User: The target is a DUF2867 domain-containing protein from Phyllobacteriaceae.

Target sequence: MTVSVDTVPVRLPDPALEGADWADAYTAETARPFDTARLAAEAMVRAFPAWTKPLLLLRNLVVLPLGLKGANRLPRRDMVGIFPVVSETPARFVGGFDDRHLDFRVIVDLSPAGPERQRIKLTTMIRRHNIAGRVYLAAVMPFHRAIIRSALKRLMASA

Starting minibinder: SEEALIEAAAKAIEIFQQVMYEGIEEERKNVGDDEEDQEELDFIYNLTLSLFSEVISTYLKAAIKALQ

All structures here come from models, and the effects on binding are computed from them rather than measured. What does E27Q do to the binder?

Reply: E27Q is predicted to destabilize the complex greatly. Glu27, in the binder's first helix, lies against target Trp51, hydrogen-bonds to Ser150 and forms a salt bridge with Arg154. With glutamine, the binder cannot be placed reliably. The two side chains are similar in size, so the lost negative charge is the likely cause. The starting design remains the baseline.

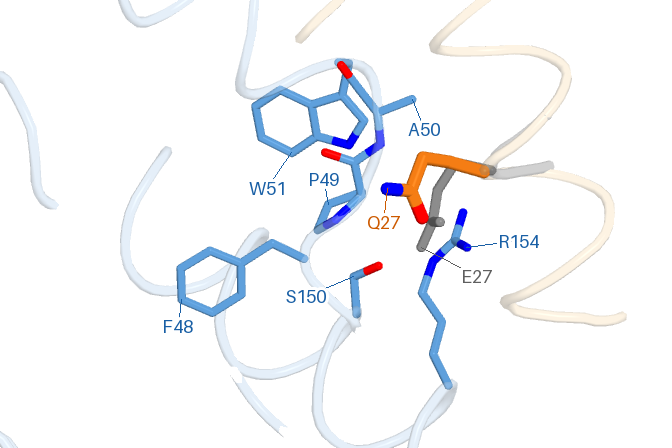
E27Q laid onto the earlier pose, with the old side chain gray, the new one orange, and target residues including Trp51, Ser150 and Arg154 blue. Each close-up shows one of several predicted models, with close polar atoms joined by dashes; the description keeps to bonds found in a majority of the models.

User: What about T48S, in the second helix?

Reply: Computed binding goes up, and T48S enters the baseline. Serine touches target Phe143 just as threonine does, but contacts appear elsewhere: binder Met20, Leu47 and Leu51 meet target Leu55, Pro142 and Phe143, respectively. Removing a methyl group may let the helices settle closer to this nonpolar surface.

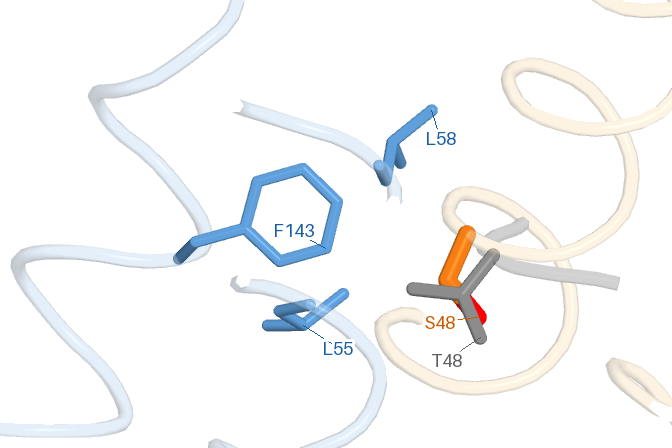
T48S beside target Leu55, Leu58 and Phe143.

User: And L47V, next door?

Reply: This mutant is predicted to bind worse. Binder Leu47 covers target Pro142 and Phe143, whereas valine only grazes Phe143. Binder Ser48 and Leu51 also lose that ring, and Ile44 loses target Ala146. Valine seems too short to keep this stretch seated, so leucine stays.

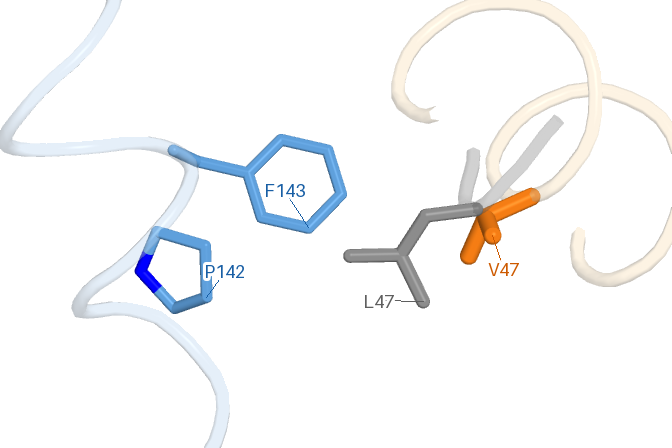
L47V with target Pro142 and Phe143.

User: How does F16Y fare?

Reply: It is predicted to be beneficial and is carried forward. Either ring at this first-helix position rests on target Pro54, while binder Met20 loses target Leu55 in the mutant. Tyrosine's hydroxyl might suit a partly exposed site, but the contacts do not explain the gain.

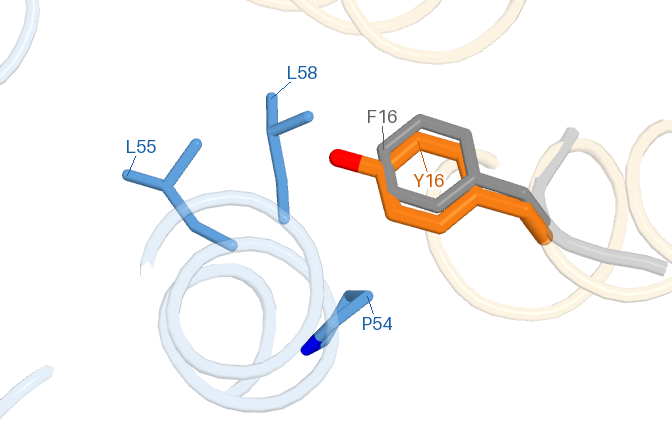
F16Y near target Pro54, Leu55 and Leu58.

User: What happens with Y16A + G23M + I44W + I56L?

Reply: Computed binding drops sharply, and none of the four is kept. In the baseline, binder Tyr16 rests on target Pro54, and binder Ile44 sits among target Trp51, Pro142, Phe143 and Ala146. Binder Gly23 only skims target Ala50 and Trp51, as binder Ile56 does target Leu61. The mutant has no dependable bound arrangement. Losing a ring or crowding Trp51 could be responsible, but the effects cannot be separated.

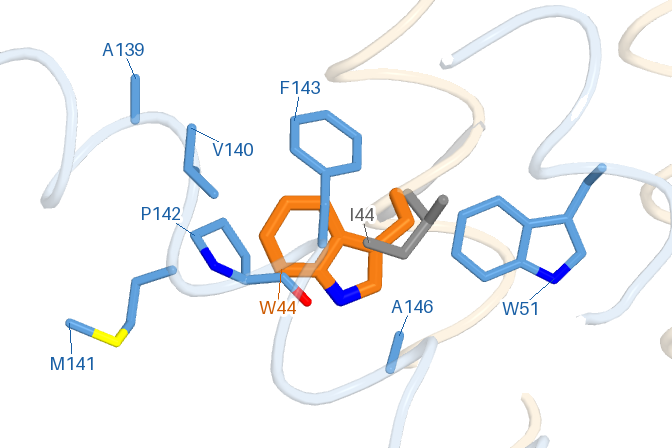
I44W laid onto the earlier pose, with target residues including Trp51, Pro142, Phe143 and Ala146.

User: What does L47R do?

Reply: It is predicted to be strongly deleterious, so binder Leu47 remains. Arginine keeps target Phe143 but gives up Pro142. Binder Ile44 also loses that proline, and binder Glu40 loses its salt bridge to target Arg145. A positive charge probably sits poorly on a nonpolar patch bordered by the target's own arginines.

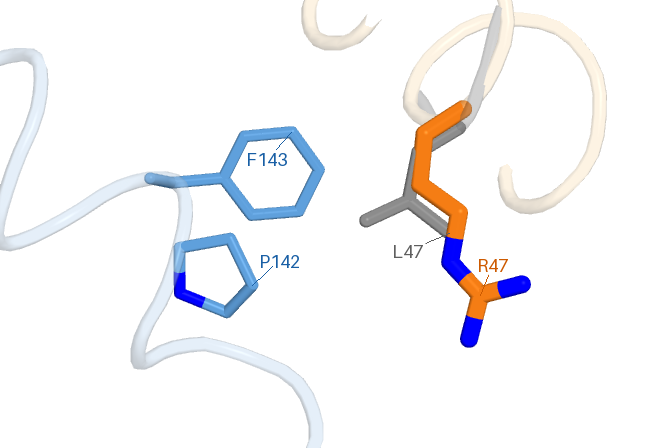
L47R alongside target Pro142 and Phe143.

User: And L51A, a turn along the helix?

Reply: L51A is predicted to destabilize the complex and is dropped. Binder Leu51 leans on target Phe143, while alanine manages only a faint touch on target Leu58. The methyl group presumably buries too little hydrophobic surface.

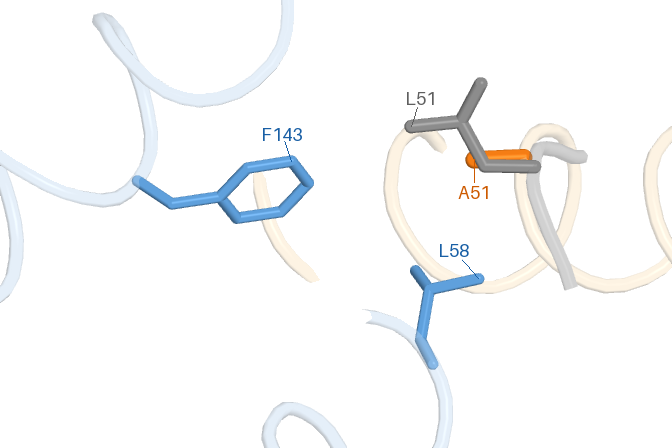
L51A with target Leu58 and Phe143.

User: How about I44V?

Reply: This replacement is predicted to be neutral, and the baseline keeps Ile44. Valine no longer reaches target Pro142 or Ala146 but still meets Trp51 and Phe143. That suggests the two aromatic rings are the main partners of this second-helix position.

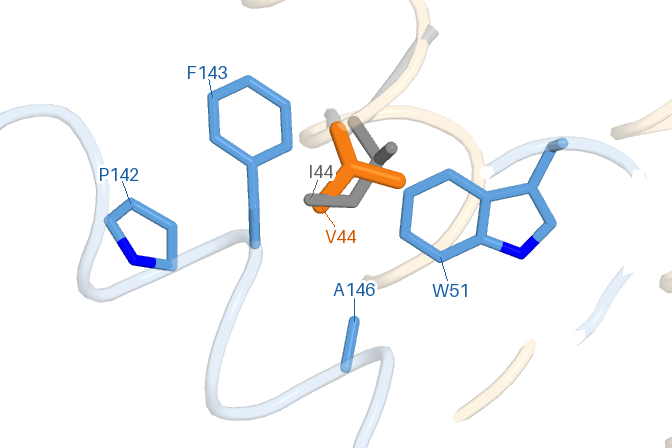
I44V among target Trp51, Pro142, Phe143 and Ala146.

User: What is the result for L51F?

Reply: Computed binding is about the same, so binder Leu51 stays. Phenylalanine preserves the contact with target Phe143 and adds Ala139. There appears to be room for a ring, although leucine already seems to supply the hydrophobic bulk that matters.

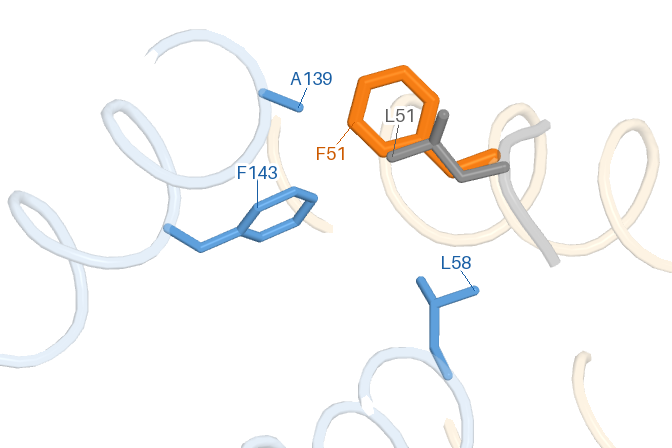
L51F near target Leu58, Ala139 and Phe143.

User: And for F52E?

Reply: The mutant is predicted to bind far worse. Phe52, on the binder's second helix, nestles against target Leu57, Leu58 and Leu61, and with glutamate the binder's placement becomes uncertain. Leucines offer a carboxylate nothing in exchange for the water it would shed, which probably compounds the loss of the ring. Phe52 is retained.

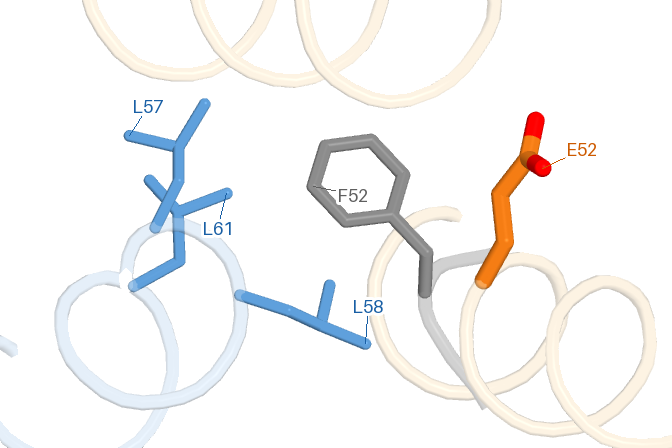
F52E with target Leu57, Leu58 and Leu61.

User: What about V55W, further along that helix?

Reply: Computed binding falls steeply, and valine stays. Binder Val55 fits against target Leu58 and Leu61, whereas tryptophan lies on Val62 and Pro65. Binder Tyr16 and Leu51 pick up target Leu58, and binder Met20 regains target Leu55, without making up the difference. The indole seems too large for valine's niche.

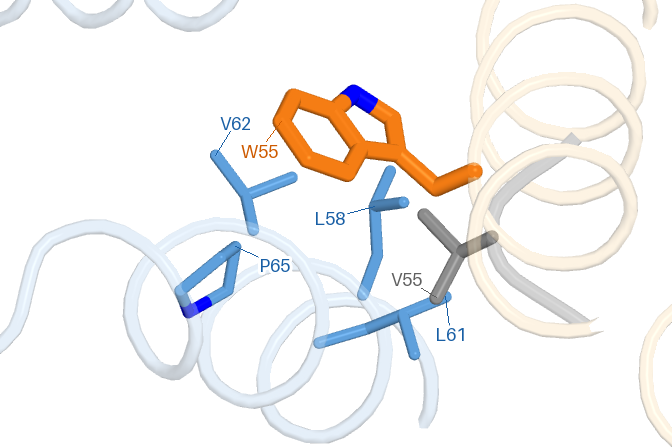
V55W beside target Leu58, Leu61, Val62 and Pro65.

User: How does Y16I compare with the baseline?

Reply: It is predicted to be highly deleterious. Binder Tyr16 lies on target Pro54, but isoleucine yields no trustworthy model of the complex. Since phenylalanine also makes that contact, a flat aromatic face probably suits the proline better than a branched chain does. Tyr16 is kept.

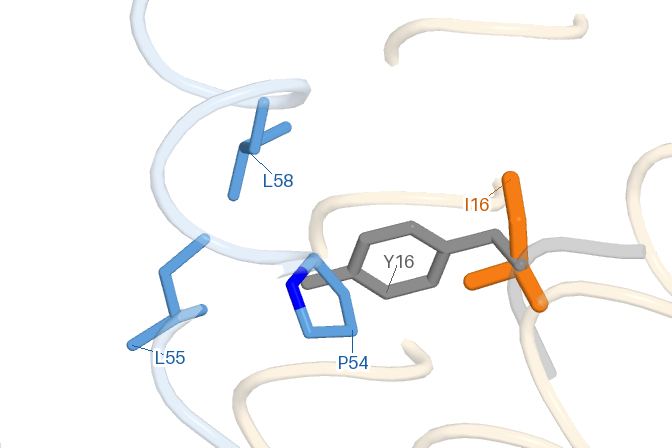
Y16I near target Pro54, Leu55 and Leu58.

User: What does S48I give?

Reply: Computed binding goes down, so serine remains. Binder Ser48 touches only target Phe143, while isoleucine adds Trp51 and Leu55. Binder Tyr16 gains target Leu57 and a hydrogen bond to the Pro54 backbone, and binder Asn30 settles on target Arg154. However, binder Glu40 loses target Ala146, and binder Phe43 and Ile44 lose target Pro142. The added bulk may lever the second helix away, consistent with serine also outranking threonine.

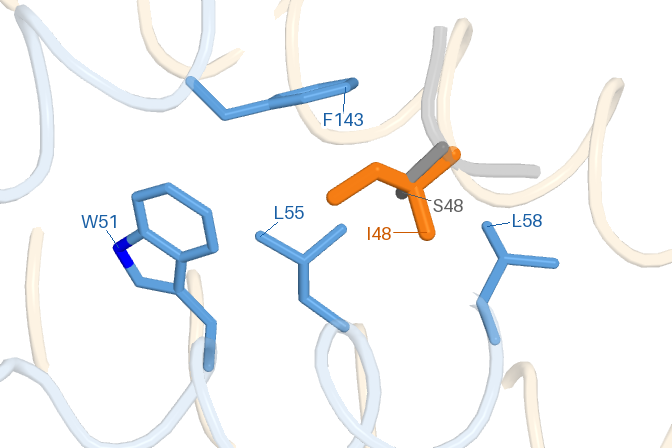
S48I among target Trp51, Leu55, Leu58 and Phe143.

User: And N30W, in the first helix?

Reply: N30W is predicted to be neutral and is not adopted. Binder Asn30 hardly reaches target Arg154, whereas tryptophan spreads over Lys153, Arg154 and Ala157. These contacts may be too exposed to solvent to add much.

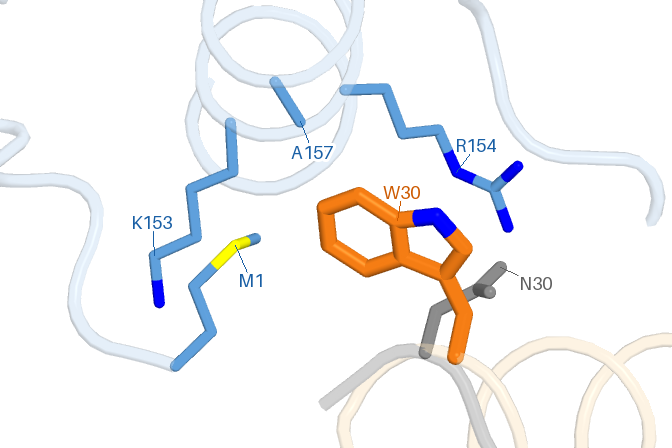
N30W with target residues including Lys153, Arg154 and Ala157.

User: What happens with V55M?

Reply: It is predicted to bind worse, leaving Val55 in the baseline. Methionine keeps target Leu61 but trades Leu58 for Val62, while binder Tyr16 and Leu51 take up contact with that leucine instead. As with tryptophan, the longer side chain apparently overshoots a site suited to a compact one.

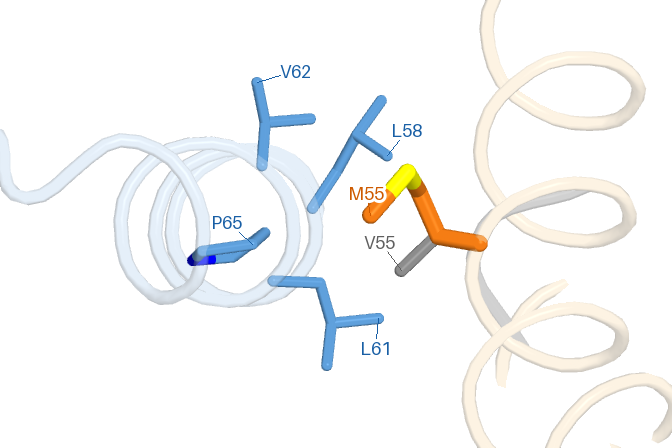
V55M alongside target Leu58, Leu61, Val62 and Pro65.

User: How about I44F?

Reply: This replacement is predicted to destabilize the complex severely, so isoleucine stays. Binder Ile44 is enclosed by target Trp51, Pro142, Phe143 and Ala146, and phenylalanine leaves no convincing binding mode. Given that valine is tolerated, the pocket probably lacks room for a ring. The earlier mutant containing I44W fits that reading.

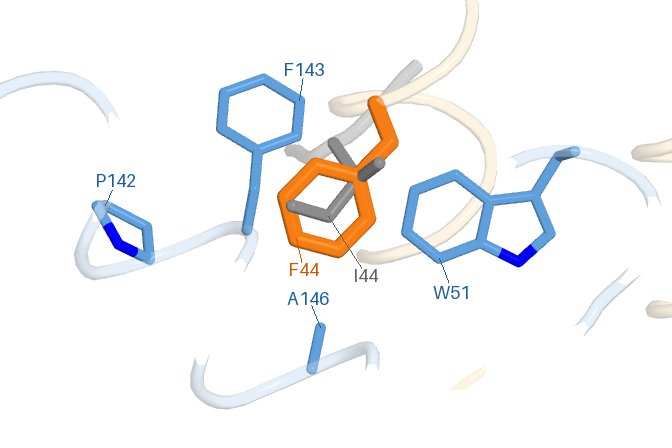
I44F with target Trp51, Pro142, Phe143 and Ala146.

User: And Y59D?

Reply: Computed binding goes down a long way, and tyrosine is retained. Tyr59, late in the binder's second helix, both presses against target Leu61 and hydrogen-bonds to its backbone. The aspartate mutant cannot be positioned with confidence. Short and charged, aspartate is unlikely to reproduce either interaction.

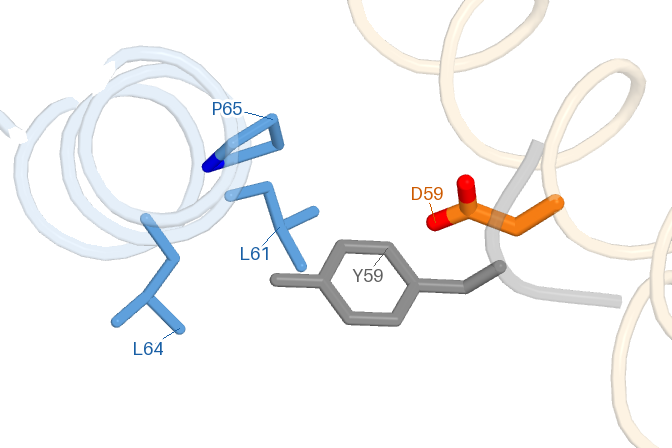
Y59D near target Leu61, Leu64 and Pro65.

User: What does V19L do?

Reply: V19L is predicted to stabilize the complex and joins the baseline. Both side chains touch target Pro54, but with leucine the first helix engages more widely: binder Tyr16, Met20 and Glu27 gain target Leu58, Leu55 and Pro49, respectively. Leucine's longer reach and greater helix propensity may both help.

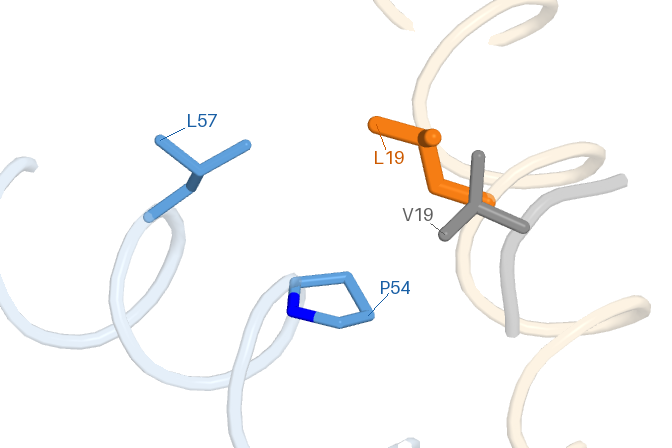
V19L beside target Pro54 and Leu57.

User: What happens with Q17R + N30F + L47Y + V55T?

Reply: This mutant is predicted to bind better, and all four replacements enter the baseline. Binder Tyr47 keeps leucine's contacts with target Pro142 and Phe143 and adds a hydrogen bond to the Ala139 backbone. Binder Phe30 covers target Lys153, Arg154 and Ala157, where asparagine only brushes Arg154. Binder Thr55 holds target Leu61 but loses Leu58, and binder Glu27 loses target Pro49. Neither glutamine nor arginine at binder position 17 makes a lasting contact.

The new hydrogen bond is a plausible contributor, especially as contacts like those of Phe30 bring no predicted gain in N30W. Still, no mutant isolates any of the four, so the credit belongs to the set.

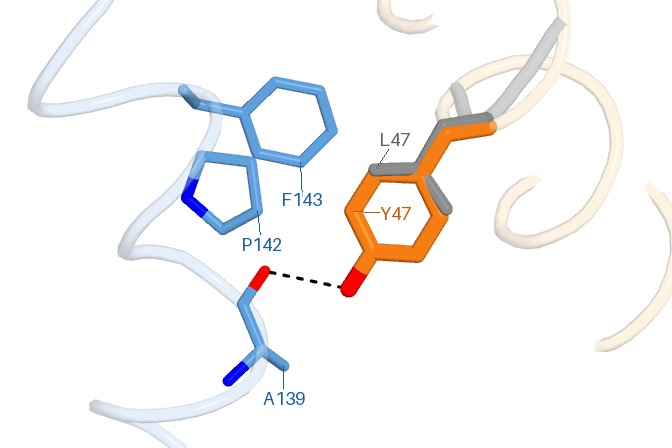
L47Y with target Ala139, Pro142 and Phe143.

User: Which design is best overall, and what does this target want from a binder?

Reply: The best carries F16Y + Q17R + V19L + N30F + L47Y + T48S + V55T. It is predicted to bind far better than the start, with a confidently modelled interface.

Final sequence: SEEALIEAAAKAIEIYRQLMYEGIEEERKFVGDDEEDQEELDFIYNYSLSLFSETISTYLKAAIKALQ

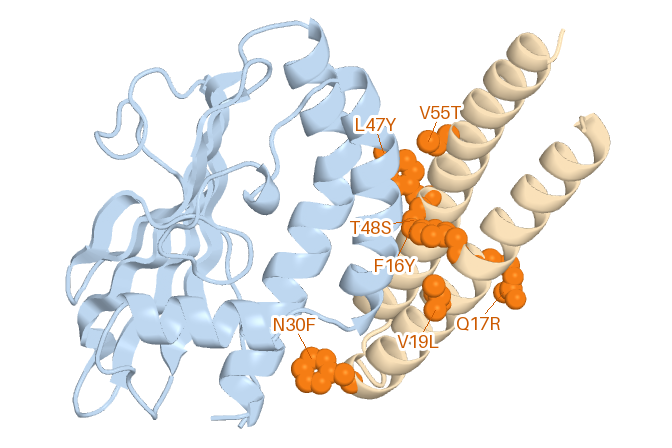
The whole final complex, with the target pale blue, the binder pale orange and the side chains that differ from the start as orange spheres.

The predictions favor two helices presenting a closely fitted hydrophobic face, with acidic residues at one end. On the first helix, that means an aromatic ring at 16, preferably tyrosine, and leucine at 19, both against target Pro54. On the second, Phe52 and Tyr59 cover the target's leucine patch around Leu61. Around target Phe143, the binder does best in the models with isoleucine or valine at 44, a small serine at 48, and leucine or phenylalanine at 51. Position 47 suits leucine and position 55 valine, with tyrosine and threonine, respectively, supported only in combination.

Among the binder's acids, Glu27 appears to need its charge opposite target Arg154. Binder Asp37 pairs with target Arg149 and Lys153, binder Glu40 pairs with target Arg145 and Arg149, and nearby binder Met20 and Ile24 cover target Trp51, though no mutant tests these four.

The predictions disfavor removing the charge at binder position 27, placing arginine at 47 or acids at 52 and 59, losing the ring at 16, shortening 47 or 51, and adding bulk at 44, 48 or 55. Larger side chains often reach more of the target without improving computed binding, so each should match the space available.